A helical minibinder against a DUF370 domain-containing protein

The starting design is a minibinder of 74 residues that lays three helices against a DUF370 domain-containing protein from Schwartzia succinivorans. All structures and effects on binding described here are computer predictions, not measurements.

Target sequence: MFLHIGGDYSVAFADILSIHDYEKTVKNAANRDFLEKRRESIIDISDSEPKSIIVTPDKLYISAISTLTLKGRMEKWMK

Starting binder: EEEEEFKAIDMVTMAAITDEMEDGGGGDLFALLERNYKRAKKMLKKIKSPKARKILKKRIKKYEVFLDLFKEAQ

The two are predicted to dock like this:
């Protein structure tokens, strides 16, 4: 089971640790510091305004797909 | 019964994501992921099926890998 997160990228549900709103995440100074230190682990796949961050064990994906949309896709899988 | 345990694992995952979305986000990433990790470990105490336990243990290890990288980055 894979979640489409933008462009040609899909991530296995088993690898998804969390999904966060991009703008709210980067407003938190502690999160900005962490993202800067881990910038080499960040894959920005947003072609437009970034809306979400998808966390996996070794990579953080920045996606233009909203957290609401991603939640809806995952909820369909659980049914 | 085994299928219900797989569904419970998925519910723990969705609850973690739903909590973050309901709060509107912006929380400390490390704290949120540590919370999700602890939820998964608590669920492991309830899961009986060997197959379901193996899946949940793999997920718990994935949280540990990420959390260890966080600690080393600090």
């Amino acid at each position: 089971m894979f979640l489409h997160i933008g462009g040609d990228y899909s991530v296995a549900f088993a690898d998804i640790l969390s999904i966060h709103d991009y703008e709210k995440t980067v407003k938190n100074a502690a999160n900005r510091d962490f993202l800067e230190k881990r910038r080499e682990s960040i894959i920005d796949i947003s072609d437009s305004e970034p809306k979400s961050i998808i966390v996996t064990p070794d990579k953080l994906y920045i996606s233009a797909i909203s957290t609401l949309t991603l939640k809806g896709r995952m909820e369909k899988w659980m049914k | 019964e085994e299928e219900e345990e797989f569904k419970a694992i998925d519910m723990v995952t969705m609850a973690a994501i739903t909590d973050e979305m309901e709060d509107g986000g912006g929380g400390d990433l490390f704290a949120l992921l540590e919370r999700n990790y602890k939820r998964a470990k608590k669920m492991l105490k309830k899961i009986k099926s060997p197959k379901a336990r193996k899946i949940l243990k793999k997920r718990i290890k994935k949280y540990e890998v990420f959390l260890d990288l966080f600690k080393e980055a600090q």

The binder's first helix rests Met14, Ile17 and Met21 on the target helix that includes Lys71 and Met74. Its second sets Leu29 against target His20, Thr25 and Asn31, and Leu33 against target Leu17, in a strand. From the third, Phe66 reaches a hydrophobic patch formed by target Leu17, Phe34, Val55 and Pro57. Each mutant is compared with the working design, the best so far, which at first is the starting binder.

The first mutant, Met11Thr+Phe66Thr, has a neutral predicted effect and is not kept. Binder position 11 lets go of target Met78, and Thr66 reaches only Leu17 of the target patch that the phenylalanine covers. The contacts do not explain why these losses are tolerated.

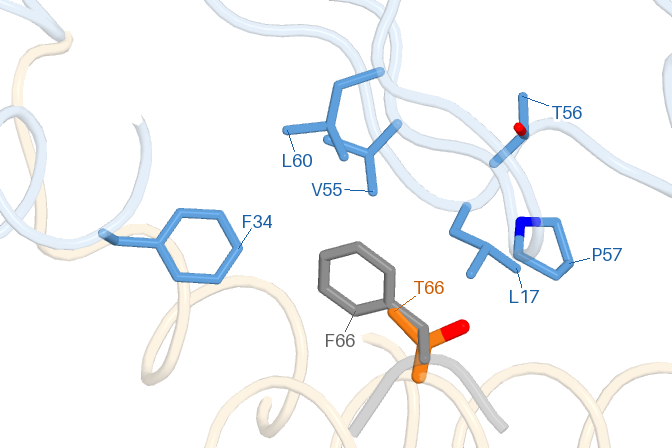
Phe66Thr beside target Leu17, Phe34, Val55 and Pro57, with the old side chain in gray, the new in orange and target residues in blue. Dashes in these pictures mark polar contacts in a single prediction; some don't hold up in repeat predictions, and the text doesn't count them.

For Leu29Ala+Phe70Met, the predicted effect is negative. Binder Ala29 keeps the backbone hydrogen bond to target Asn31 but no longer packs against it, His20 or Thr25, while binder Met70 still meets target Phe34. Shortening the leucine is the likelier cause, though the pair leaves this open.

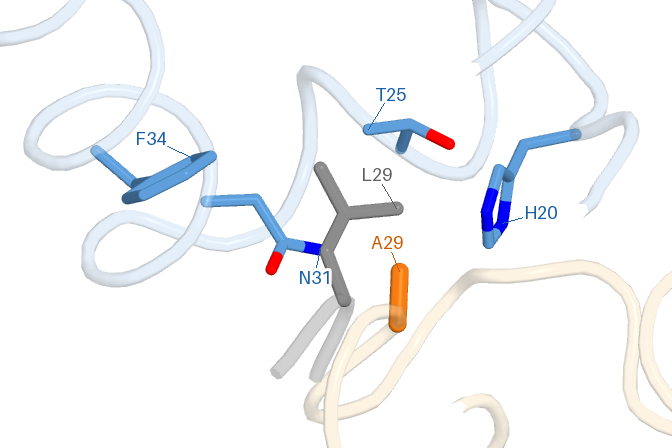
Leu29Ala with target His20, Thr25, Asn31 and Phe34.

Met21Val+Tyr63Trp leaves the prediction essentially unchanged and is set aside. Binder Val21 holds on to target Thr67 and Lys71 and adds Leu68. The tryptophan still lies against target Leu17, without the tyrosine's hydrogen bond to its backbone. Gains and losses may cancel.

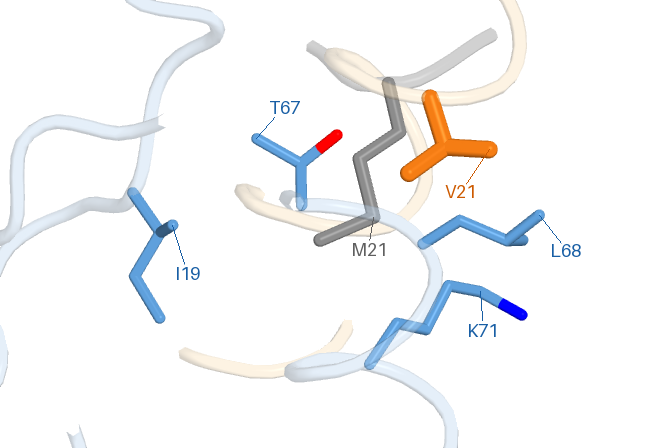
Met21Val with target Ile19, Thr67, Leu68 and Lys71.

The predicted effect of Thr18Ala+Leu29Val+Leu33Phe is negative. Binder position 18 only grazes target Lys71 in either form. The valine exchanges target Thr25 for Phe34, and the phenylalanine leaves target Leu17 for Ser18 and Val55. Packing is mostly rearranged, so no single cause stands out.

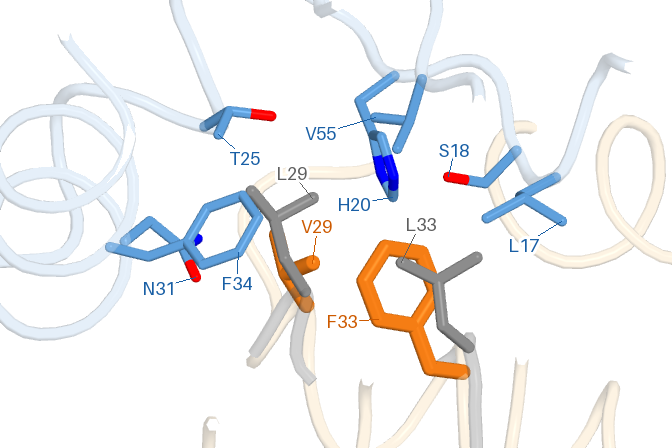
Leu29Val+Leu33Phe with target Leu17, Ser18, His20, Thr25, Phe34 and Val55.

Leu29Thr+Tyr63Trp has a negative predicted effect. Binder Thr29 hydrogen-bonds to target Asn31 but packs only against His20. Binder Trp63 this time preserves both the packing and the hydrogen bond at target Leu17, which suggests that the smaller, more polar residue at 29 is responsible.

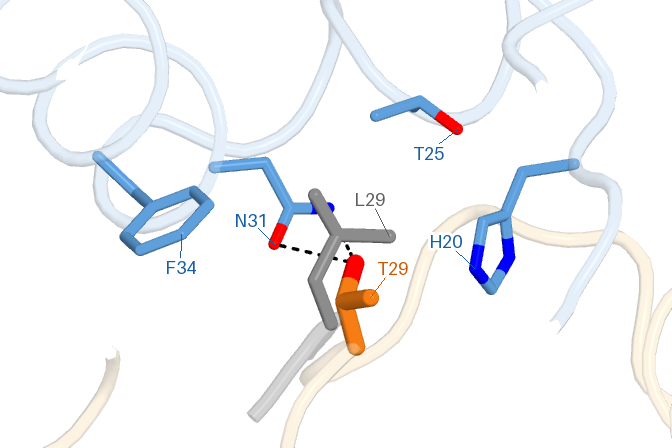
Leu29Thr with target His20, Thr25, Asn31 and Phe34.

With Glu20Arg+Leu33Phe, the predicted effect is negative. The arginine trades a hydrogen bond to target His20 for bonds to Thr67 and the Ile19 backbone, and the phenylalanine adds target Ser18 and Val55 to Leu17. Nearby, the backbone of binder Gly24 loses its bond to target Lys24, so the long arginine may fit only at a cost to its surroundings.

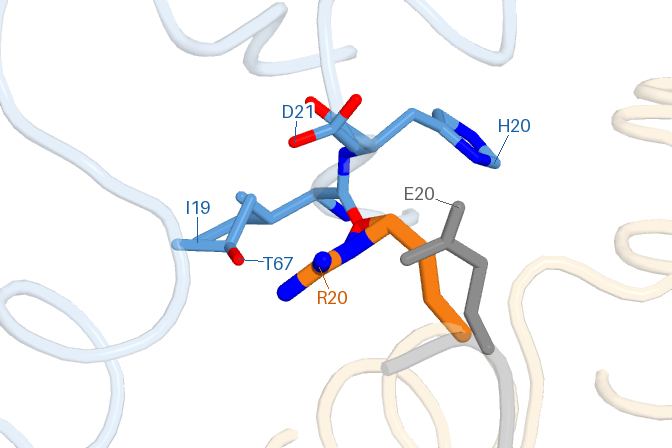
Glu20Arg with target Ile19, His20, Asp21 and Thr67.

Glu20Met+Arg59Val is predicted to have a negative effect. The methionine lies against target Ile19 and His20 without the glutamate's hydrogen bond, and the valine side chain cannot replace the arginine's bond to the backbone of target Ile16. Either polar loss could matter.

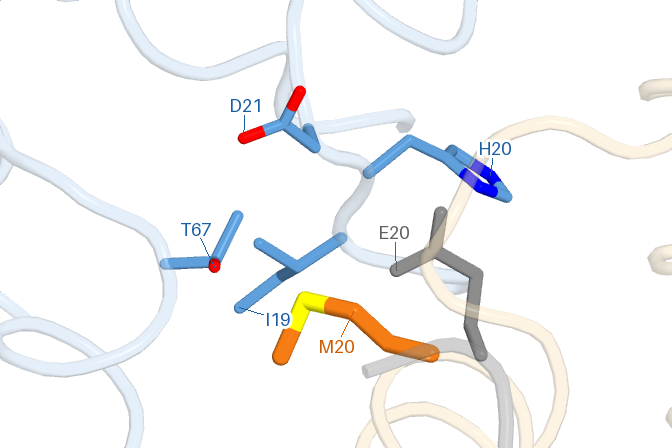
Glu20Met with target Ile19, His20, Asp21 and Thr67.

For Glu20Leu+Met21His, the prediction is negative. Binder Leu20 likewise offers target Ile19 and His20 packing with no hydrogen bond, while binder His21 leaves target Thr67 and Lys71 for Leu68. The two changes cannot be separated. The starting binder remains the working design.

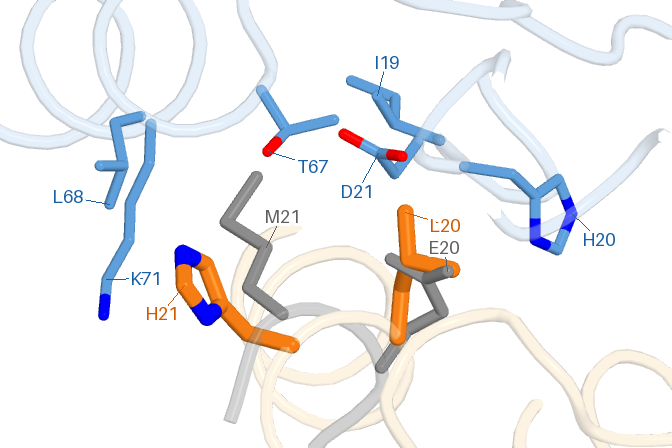
Glu20Leu+Met21His with target Ile19, His20, Thr67, Leu68 and Lys71.

Leu33Trp+Lys58Arg has a positive predicted effect and becomes the working design. Where the leucine touches target Leu17, binder Trp33 packs against target Phe34 and Val55 and hydrogen-bonds to Ser18. An indole suits this mixed surface, since it joins a broad hydrophobic face to a hydrogen-bond donor that phenylalanine lacks. Binder Phe70 also gains target Ala30 and Asn31, although binder Lys62 loses its salt bridge to target Asp15. Binder Arg58 makes no lasting contact, so the tryptophan is the probable, though unproven, source of the gain.

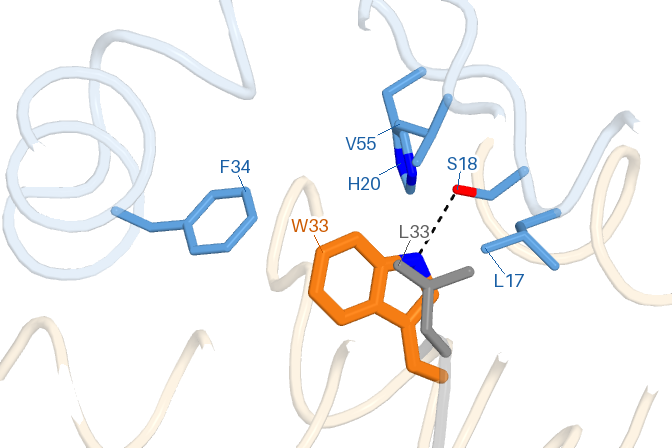
Leu33Trp with target Leu17, Ser18, Phe34 and Val55.

The predicted effect of Leu69Val alone is negative. The leucine only brushes target Phe34 and Arg38, whereas the valine packs against both, so the contacts do not account for the result. One possibility is that a beta-branched residue suits the binder's helix less well.

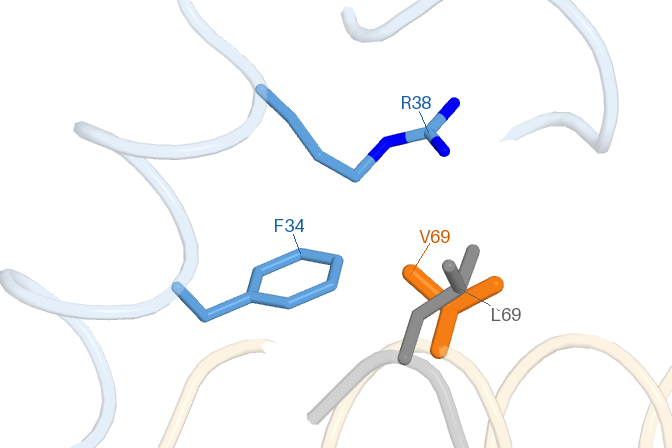
Leu69Val with target Phe34 and Arg38.

Gly24Lys is neutral in the prediction and is not adopted. This binder loop position loses its backbone hydrogen bond to target Lys24, but the backbone of binder Glu20 takes up a bond to the same residue, perhaps in compensation.

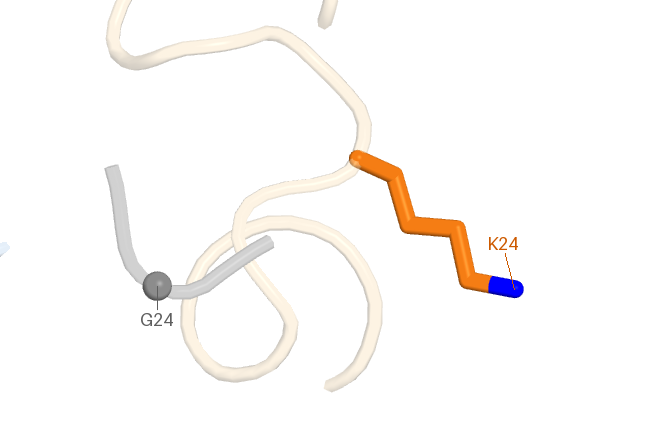
Gly24Lys, with the old binder laid onto the new pose and no target residue near enough to draw.

For Asp10Tyr+Met21Phe+Leu29Ala, the predicted effect is strongly negative. The tyrosine adds target Met1 and Phe13 to Met78, but the phenylalanine gives up target Thr67 and Lys71, keeping only Leu68. The alanine forfeits packing against target His20, Thr25, Asn31 and Phe34, and binder Leu32 also parts from His20. The new aromatic contacts apparently cannot repay these losses.

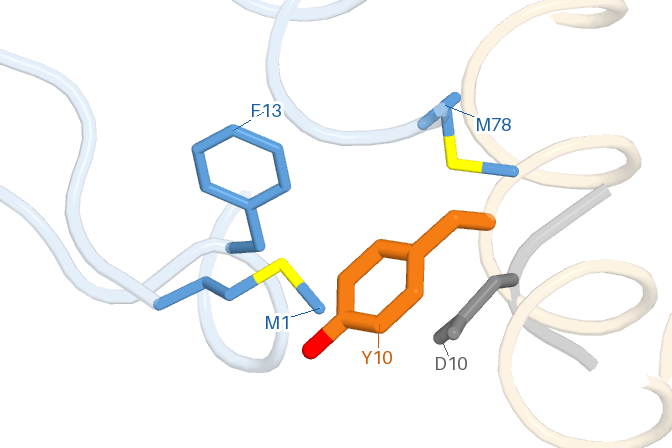
Asp10Tyr with target Met1, Phe13 and Met78.

Asp10Glu+Gly27Ser+Phe70Asn gives a negative predicted effect. Binder positions 10 and 27 keep their contacts. The asparagine hydrogen-bonds to target Arg38 but lacks the ring's packing against Ala30 and Asn31, and binder Phe66 slips off target Phe34. Thinner hydrophobic cover around Phe34 is a plausible cause.

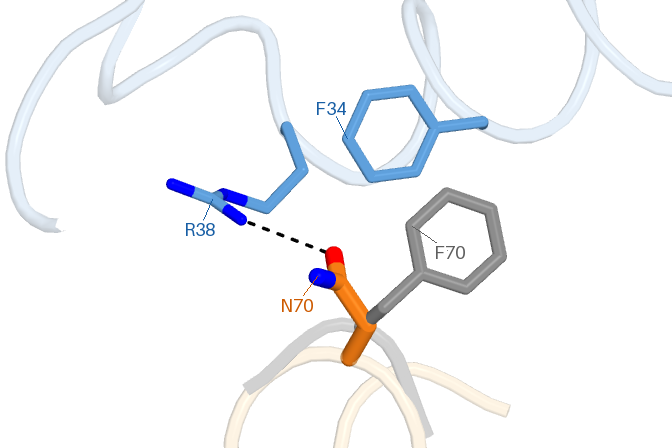
Phe70Asn with target Phe34 and Arg38, the old binder laid onto the new pose.

The single mutation Glu20Ser has a strongly positive predicted effect and is carried forward. In the preceding working design, the glutamate simply rests against target His20. The serine instead touches target Ser18 and hydrogen-bonds to the Ile19 backbone, while neighboring binder Met21 gains packing and a backbone-to-backbone hydrogen bond with Ile19. A small polar side chain probably lets the main chains approach in a way that glutamate, arginine, methionine and leucine do not. The gain comes despite losses elsewhere, including the contact of binder Asp10 with target Met78.

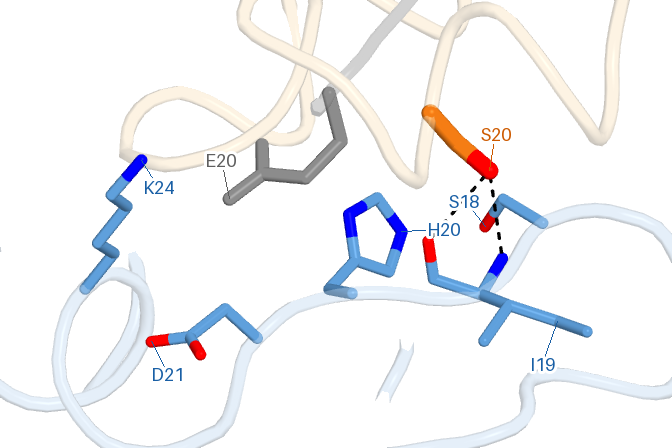
Glu20Ser with target Ser18, Ile19 and His20.

Thr13Ile makes no appreciable difference to the prediction, and the threonine stays. Both side chains only skim target Phe13, so the added hydrophobic surface seems to find little to bury itself against.

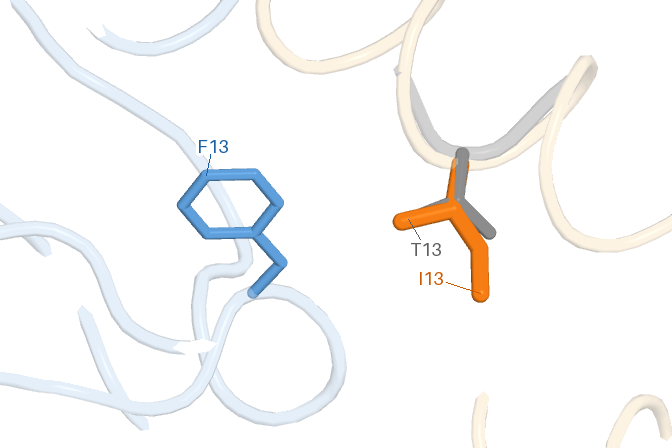
Thr13Ile with target Phe13.

With Thr18Trp+Leu69Tyr+Gln74Trp, the predicted effect is strongly negative. Binder Trp18 gains packing against target Lys71 and Glu75, and the tyrosine stays on target Arg38. Replacing the terminal glutamine, however, removes its packing and hydrogen bond at target Ala30, while binder Met21 loses target Met74 and binder Trp33 loses target Leu17. Bulk at the edges may disturb the central fit.

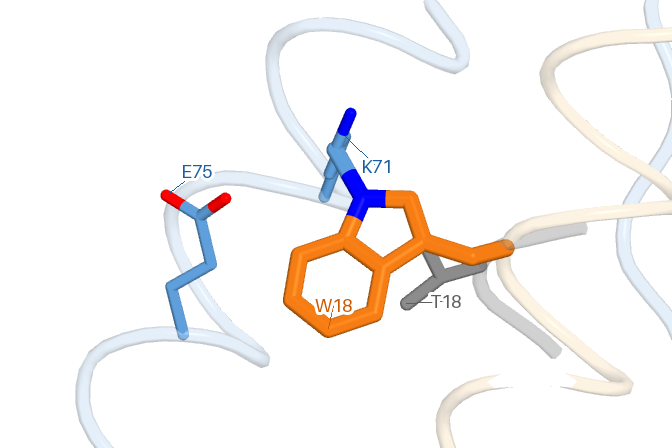
Thr18Trp with target Lys71 and Glu75.

The predicted effect of Glu1Ser+Met11Arg+Lys62Leu is positive, and all three mutations enter the working design. Binder positions 1 and 11 have no stable target contact before or after. The leucine keeps the lysine's packing against target Pro57 but drops its hydrogen bond to the Ala14 backbone. Binder Arg58 takes over that bond and forms a salt bridge with target Asp15. Dividing the hydrophobic and polar tasks between two residues may be the advantage, though no mutation is isolated here.

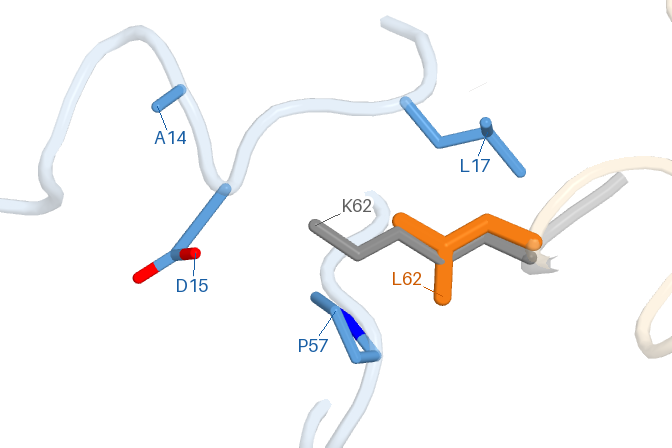
Lys62Leu with target Ala14, Asp15, Leu17 and Pro57.

Glu22Asp+Gly27Arg+Leu62Ile has a neutral predicted effect and is not kept. The aspartate preserves a salt bridge to target Lys71, and binder position 27 still bonds to target Asn28 and Asn31 through its backbone. The isoleucine adds target Leu17, perhaps offset by binder Arg58 losing its bond to target Ala14.

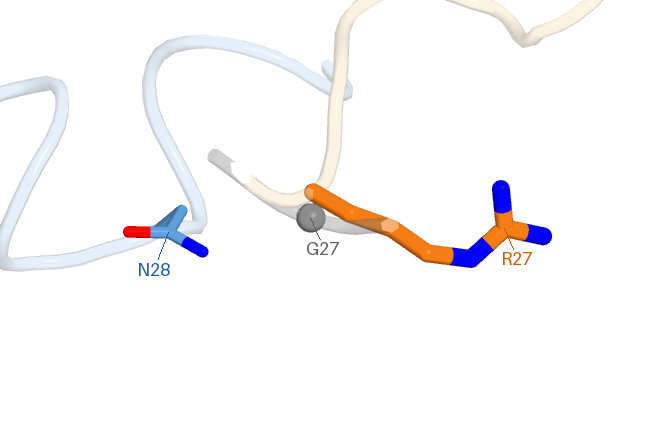
Gly27Arg with target Asn28.

The best design overall is Glu1Ser+Met11Arg+Glu20Ser+Leu33Trp+Lys58Arg+Lys62Leu. Relative to the start, the predicted effect is strongly positive, and the interface is modelled with confidence.

Final binder: SEEEEFKAIDRVTMAAITDSMEDGGGGDLFALWERNYKRAKKMLKKIKSPKARKILKRRIKLYEVFLDLFKEAQ

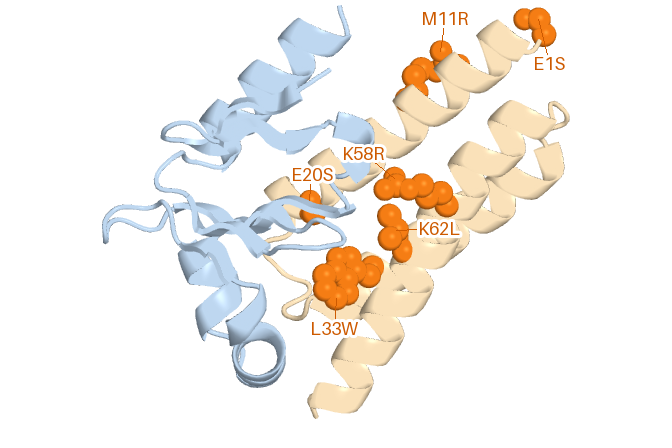
The final complex, with the target in pale blue, the binder in pale orange and side chains that differ from the start as orange spheres.

The predictions favor a binder that lies close along the target strand from Leu17 to His20. The clearest preference is for a small polar serine at binder position 20, with the backbone of Met21 bonded to target Ile19. On the evidence of combined mutations, they also favor tryptophan at 33, spanning target Ser18, Phe34 and Val55, and leucine at 29 and phenylalanine at 70, both against target Asn31 and Phe34. An aliphatic residue at binder position 62 suits target Pro57, alongside an arginine at 58 for target Ala14 and Asp15.

Binder changes to avoid, as the predictions stand, are valine at 69 and, judging from combined mutants, smaller residues at 29, long or bulky ones at 20, rings at 21, loss of the ring at 70, and large aromatics placed together at 18, 69 and 74. Added contacts alone are a poor guide, as several mutants gain them and are still predicted to fare worse.